Side-chain swaps in a minibinder against a TrkA-family potassium uptake protein

The site on this bacterial TrkA-family potassium uptake system protein posed a mixed chemical problem. A binder had to satisfy the backbone hydrogen bonds of an exposed strand edge, cover the hydrophobic surface beside it, and fit among acidic and basic side chains at the rim. None of the binders described here was made or assayed, and all structures and binding effects are predictions.

Target sequence: MRSKSVLVIGLGRFGTSIVETLWKNGAEVIAIDNNPEAVDAVKDKTSAAFVGDATVHKVLEGIGAQYADTAIVTFGEHFEPSVLCVASLVRMRVREVIARAATDRQADILRAVGAARVIQLETEMGRRIGADITMPLAQDLLDLASHYRVVPWNAHGPLVGQTLAGSKIRQRYRINVLGVRPHTSKLPGDKPRLEAPTPDYVIRDGDTLLLVGDADDVSRFVAEVGG

Starting binder, 85 residues: MIFLRLPPIGFEVYINTGAPRHEQRRTLRRMIMGTKEQIRSVVADLRAYANGELDLTDEEVEELKEAYDELMEDLEIIKAELAAV

Predicted starting complex, target first:
Amino acid sequence: MRSKSVLVIGLGRFGTSIVETLWKNGAEVIAIDNNPEAVDAVKDKTSAAFVGDATVHKVLEGIGAQYADTAIVTFGEHFEPSVLCVASLVRMRVREVIARAATDRQADILRAVGAARVIQLETEMGRRIGADITMPLAQDLLDLASHYRVVPWNAHGPLVGQTLAGSKIRQRYRINVLGVRPHTSKLPGDKPRLEAPTPDYVIRDGDTLLLVGDADDVSRFVAEVGG
Amino acid sequence: MIFLRLPPIGFEVYINTGAPRHEQRRTLRRMIMGTKEQIRSVVADLRAYANGELDLTDEEVEELKEAYDELMEDLEIIKAELAAV
């Protein structure tokens, strides 16, 4: 399975953070900005970094933007340039176009032009901070569980074919199964939801088990069973 | 790091030689495909002009011919770099 190819358009603070995160996570990263200094700052954290004007359709064609899996237009403060970029990318049939918008109205227009997803950075962060401030219990739970790990584990090896109860994961390793995501051959965008773990569930090859437990216990399980 | 300056196409590029070779090659192949598409567009306009289907001034025709020559030069540069990766 090849890594995801992501085109990041705009290398301000938001765009640079996206590039750095994608690169750290092993994605194929292509970046473009018209400012040579911004490009120079990220070139070591990309597969390729372009200096050019992404609002010009020919530039996007020349860099091969149509071959990226995802393109992200990051400059929310410049609405007209954002629309030009999104329109070009949609015309080039880029699979997924993500855009940034400053306002609800701008977001509606970008969606209408064809953006698959629109991010309103300030609104989303404001909502997140407000929720964090008003949910002090969640912070207390994080403090209490700081030594616990929640780890997705792709089921393979000796546990396949056993029921969750029969595998004795809790008794043998002192870890719990929080949920199960059944393996399917569905299209990538149609992922099954995490299902509750029942004792009778038969573990299948390729299922994802969401494990929770002490970091040492989870590591021991992975070493003994996964390895 | 590979640096290419391709002003007729409208960009400059850094290709990270520390990235996997298949990613380096894929970037260069994408650039080749994009350059070819621009060449096709220029040729289509020149043909439409020659057939009387598009009205262009003498200056506009010369600009298209110059664009064609520059795009062909860029294509050869990118192809040479791909062969070296």

In the starting model, the binder's second strand paired with the target through backbone hydrogen bonds from E12 and Y14 to target V51 and A49. Its first helix lay alongside, reaching from target E28 to Y67 and K58. Each design was made from the running best and compared with it.

The swap E12M, in the second strand, was predicted to bind much more weakly. Methionine kept the backbone hydrogen bond with target V51 and added packing against that residue, while binder I9 came to rest on target G62. These added contacts did not explain the loss, and E12 was retained.

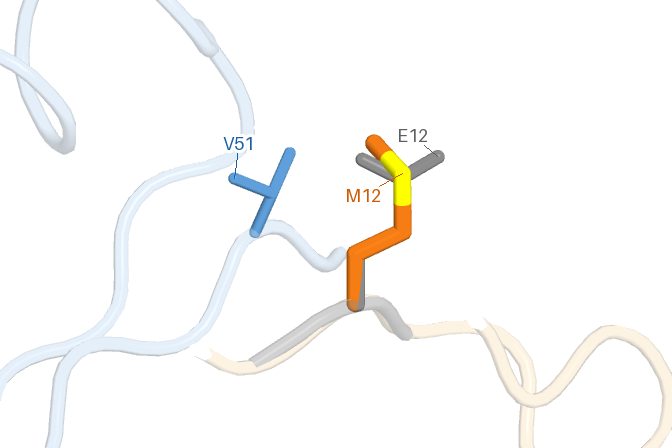
E12M beside target V51, with the old side chain in gray, the new one in orange and the target residue in blue. Throughout, dashed lines are the polar contacts of just the one model drawn; only those that persist from model to model count as bonds in the text.

In the first helix, R30N was far superior by the score and became the running best. Arginine had formed a salt bridge with target E28 and hydrogen bonds to target S5 and the Y67 backbone, but it also lay near the positive charge of target R2. Asparagine kept only the packing on Y67, and binder E23 now sat close to the like charge of target E28. Relief from repulsion by R2, or from fitting a long charged side chain here, may have outweighed the lost bonds.

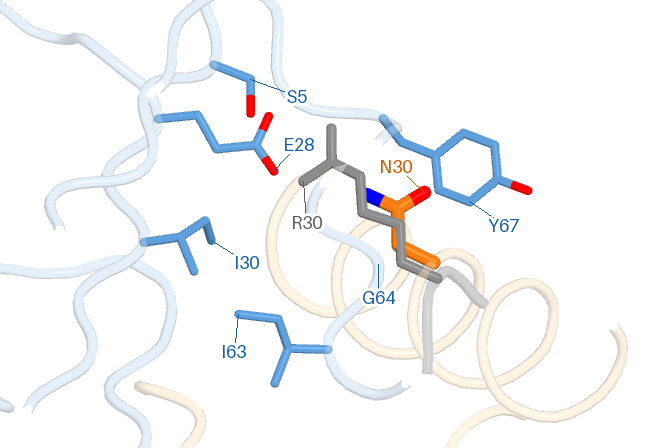
R30N with target S5, E28, I30, I63, G64 and Y67.

F11Y, in the second strand, left predicted binding about the same and was not kept. Tyrosine covered target F50, G62 and I63 as phenylalanine had, but lacked the contact with target V59 seen in the running best. The shared aromatic ring probably supplied what mattered.

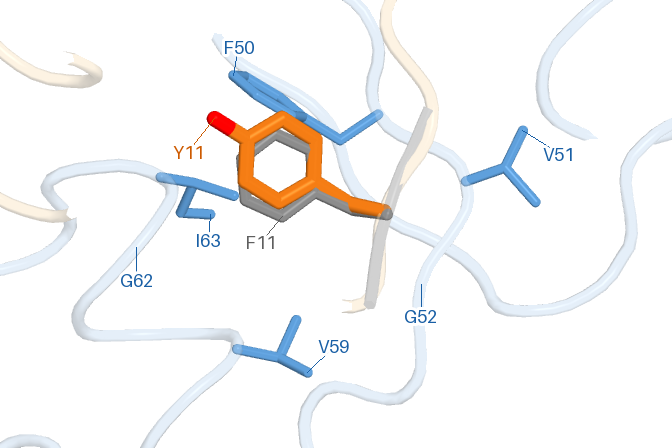
F11Y with target F50, V51, G52, V59, G62 and I63.

The loop swap P8G was computed to be favorable and was carried forward. Proline had only grazed target K58, whereas glycine formed a hydrogen bond to it through the backbone. Removing the proline ring plausibly freed the loop to adopt the geometry this bond required.

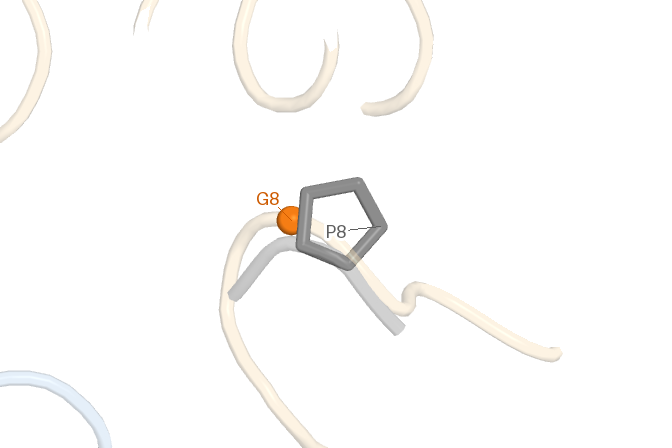
P8G, with no target residue near enough to be drawn.

With T27F in the first helix, the design was far inferior by the score and was discarded. Threonine had rested against target A48 alone, while phenylalanine also reached target E28, I30 and S47. Farther along the helix, binder Q38 lost its packing on target E61. The ring may have been too bulky for the space, disturbing how the helix sat.

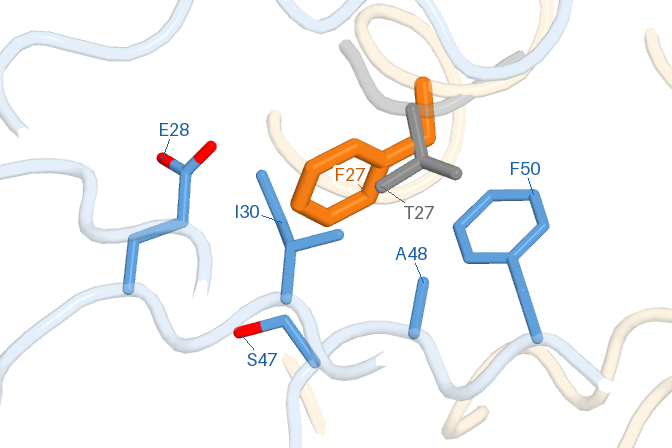
T27F with target E28, I30, S47, A48 and F50.

E37R reversed a charge in the first helix and was computed to be neutral, so E37 stayed. Glutamate had lain against target E61 despite their like charges. Arginine preserved the packing, removed the repulsion and added a hydrogen bond to target Y67. Such polar gains may have counted for little where water could compete for them.

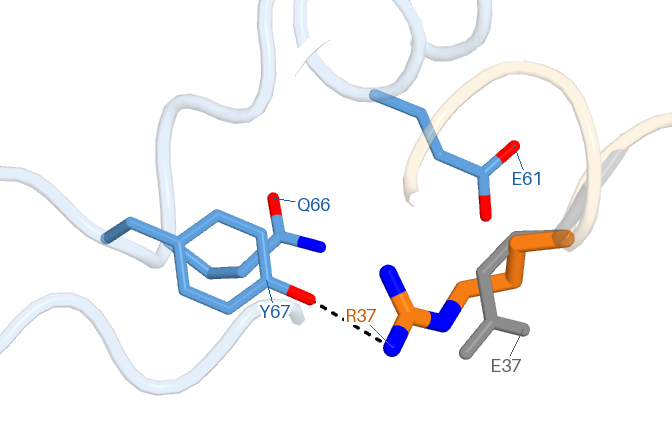
E37R with target E61, Q66 and Y67.

Shortening another acid in that helix, E23D, made no clear difference to predicted binding and was not adopted. Aspartate still pressed against the like-charged target E28 but lost the hydrogen bond to target S47, which suggested that this bond contributed little.

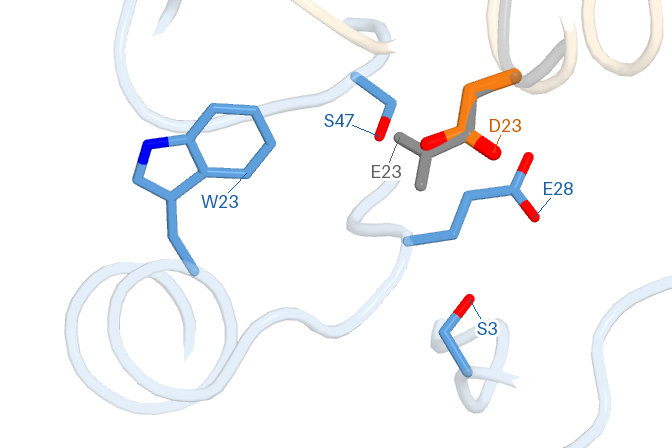
E23D with target S3, W23, E28 and S47.

The pair I9N+Q38N was predicted to bind more tightly, and both swaps entered the running best. In the loop, I9 had packed against target G62, while N9 only skimmed target K58, V59 and G62. In the first helix, N38 reproduced glutamine's hydrogen bond to the target K58 backbone and its packing on target K58 and E61. Binder F11 also regained a contact with target V59. The region may have settled more closely, but neither swap was tried alone, so neither could be credited separately.

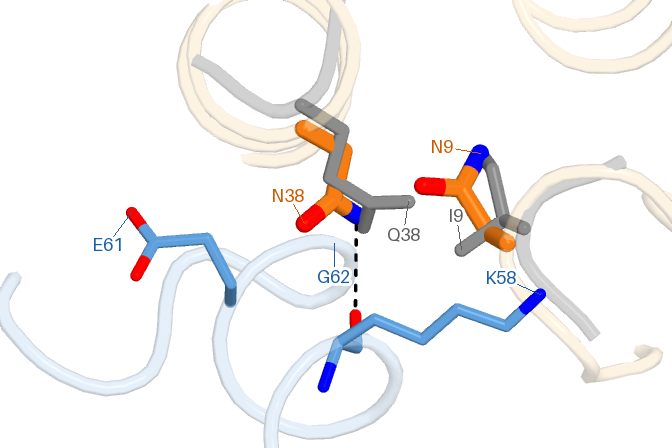
I9N+Q38N with target K58, E61 and G62.

Y14L, in the second strand, was level with the running best by the score and was set aside. Leucine maintained the backbone hydrogen bond with target A49 and the contact with target K43, but no longer reached target V39. Binder N16 also lost its hydrogen bond to the target D44 backbone. The aromatic ring appeared dispensable when strand pairing and some packing remained.

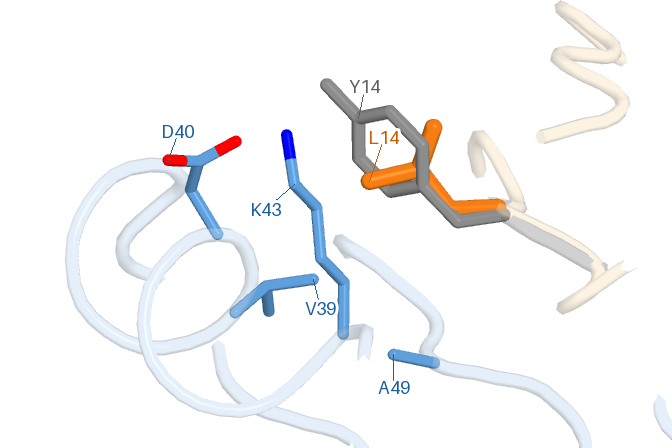
Y14L with target V39, D40, K43 and A49.

Predicted binding was essentially unchanged by T27A in the first helix, and threonine was kept. Alanine scarcely reached target A48, on which threonine had packed, so that contact seemed to add little.

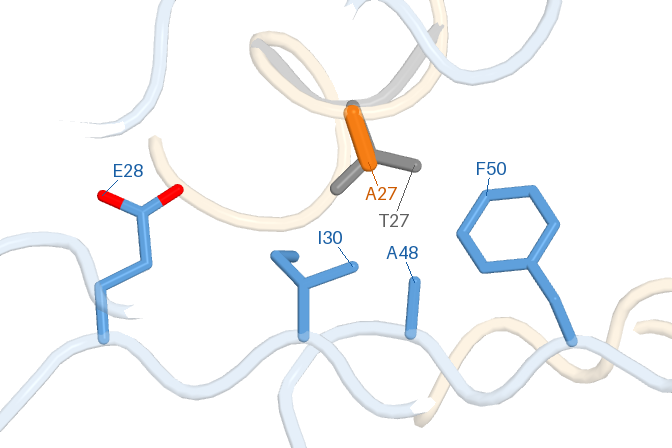
T27A with target E28, I30, A48 and F50.

The loop swap N9D was computed to be neither favorable nor unfavorable, and N9 remained. Aspartate, like asparagine, made only glancing contact with target K58, V59 and G62, and its charge formed no salt bridge with the lysine. Binder M31 lost its packing on target I63 without evident cost.

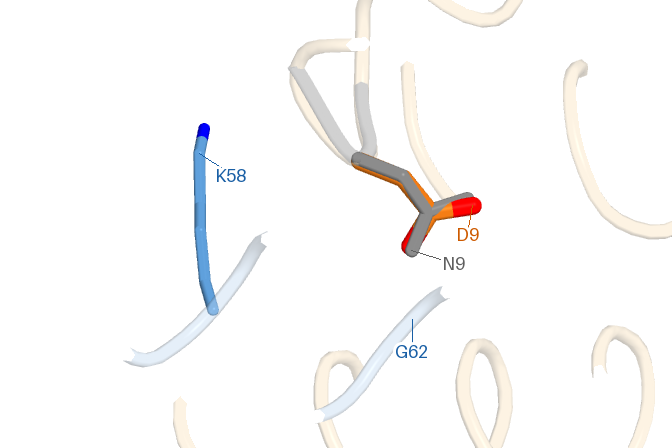
N9D with target K58 and G62.

I15M+G34N, in the second strand and first helix respectively, was predicted to bind more weakly and was dropped. Residue 15 stayed at the fringe of target S47 and A48. G34 had hardly met target E61 and G62, whereas N34 packed on both and hydrogen-bonded to the E61 backbone. Binder N30 gained hydrogen bonds to both of those backbones and to target Q66. In exchange, binder G8 lost its bond to target K58, binder F11 its contact with target V59, and binder N16 its bond to the target D44 backbone. A side chain at position 34 may have shifted the binder, although a cost from I15M could not be excluded.

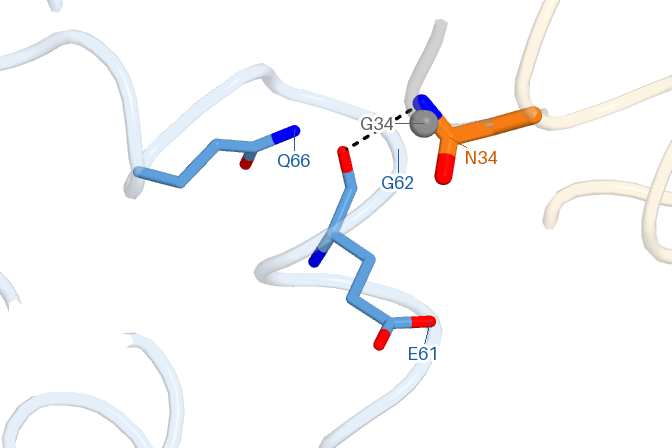
G34N with target E61, G62 and Q66.

T27V was equivalent to the running best by the score and was not taken up. Valine, close to threonine in shape, leaned on target A48 in the same way. Together with the alanine and phenylalanine variants, this suggested that the helix position had a size limit and no need for a hydroxyl.

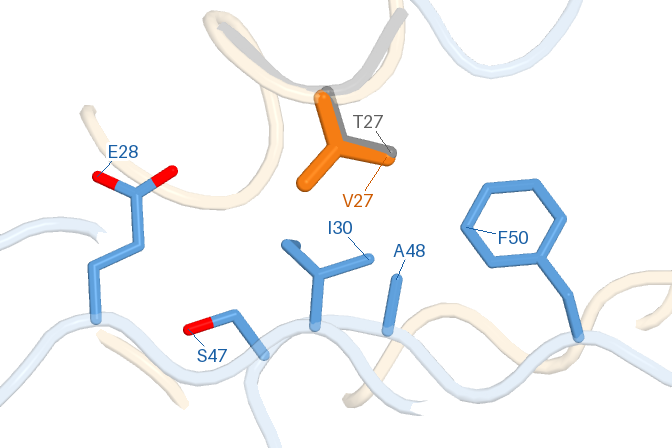
T27V with target E28, I30, S47, A48 and F50.

Removing a helix side chain with E37G had no appreciable computed effect, and the running best stood. Glycine gave up both the repulsion from target E61 and nearly all contact with it. Since glutamate, arginine and glycine fared alike, position 37 probably contributed little.

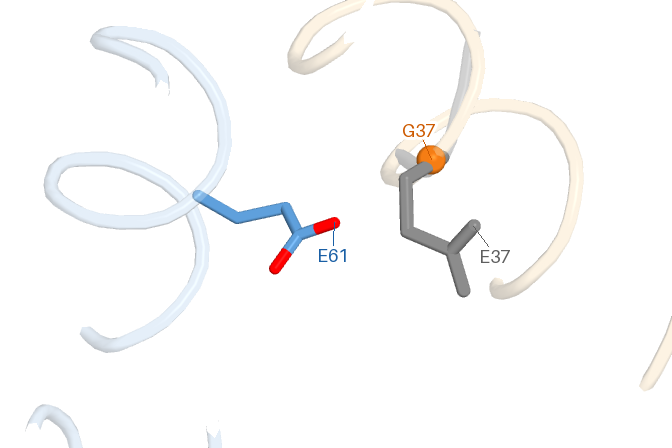
E37G with target E61.

E23Q, in the same helix, was predicted to bind about as tightly as the running best and was not retained. Glutamine removed the like-charge pairing with target E28, kept the packing there and the hydrogen bond to target S47, and added packing on S47. The repulsion had apparently been a minor burden at most.

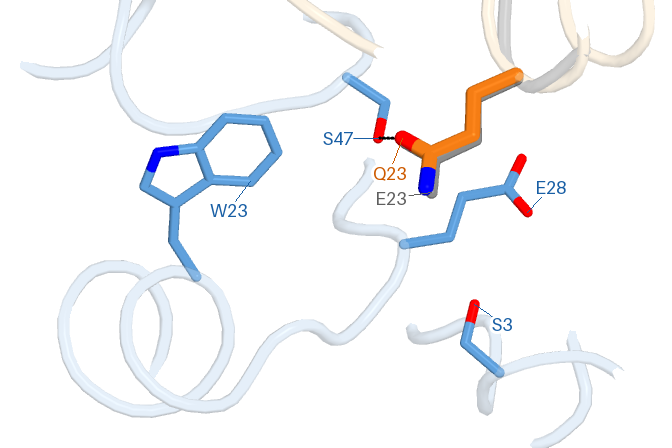
E23Q with target S3, W23, E28 and S47.

The design V13M+A19M came out even by the score, and neither swap was kept. In the second strand, methionine lay against target F50 as valine had. In the following loop, M19 packed on target S47, where alanine had only brushed target W23 and S47, while binder T27 lost its contact with target A48. The swaps may each have been neutral or may have offset one another.

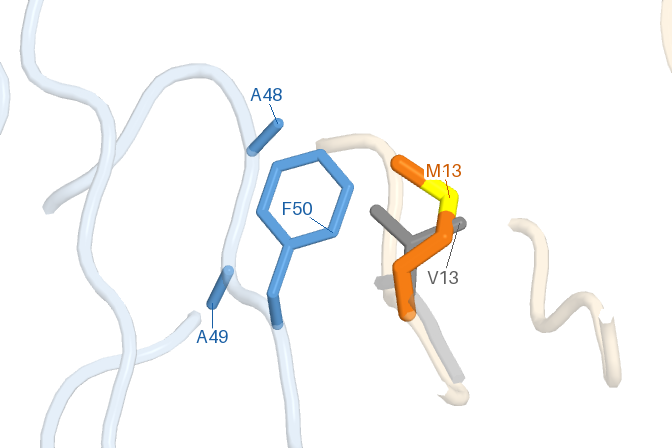
V13M with target A48, A49 and F50.

The best design of the series was P8G+I9N+R30N+Q38N. It was predicted to bind much more tightly than the start, and its interface was modelled with confidence.

Final binder sequence: MIFLRLPGNGFEVYINTGAPRHEQRRTLRNMIMGTKENIRSVVADLRAYANGELDLTDEEVEELKEAYDELMEDLEIIKAELAAV

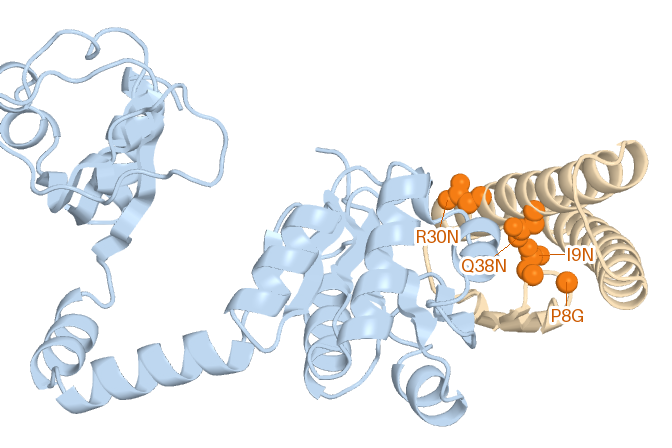
The final complex, with the target in pale blue, the binder in pale orange and the side chains that differ from the start as orange spheres.

The predictions favored a binder that paired with the target's strand edge and covered the adjoining hydrophobic patch. The backbones of binder E12, Y14 and N16 bonded to target V51, A49 and S47, while binder F11, V13 and M31 gathered around target F50. Position 11 accepted phenylalanine or tyrosine, position 14 tyrosine or leucine, and position 13 valine or, within a double swap, methionine. Position 12 strongly favored glutamate over methionine, for reasons the contacts did not reveal. Binder M1 on target K43 and D44, binder M33 on target Y67, and the salt bridge from binder R26 to target E28 also belonged to the interface but were never varied.

Around that core, the predictions favored compact residues: above all a neutral asparagine in place of arginine at binder position 30, along with glycine at 8 and asparagines at 9 and 38 taken together. Position 27 called for a small side chain such as threonine, valine or alanine, whereas positions 23 and 37 tolerated every swap tried. The choices to avoid were methionine at 12, a bulky ring at 27, arginine at 30, proline at 8 and, less certainly, a side chain in place of G34, even where they added contacts with the target.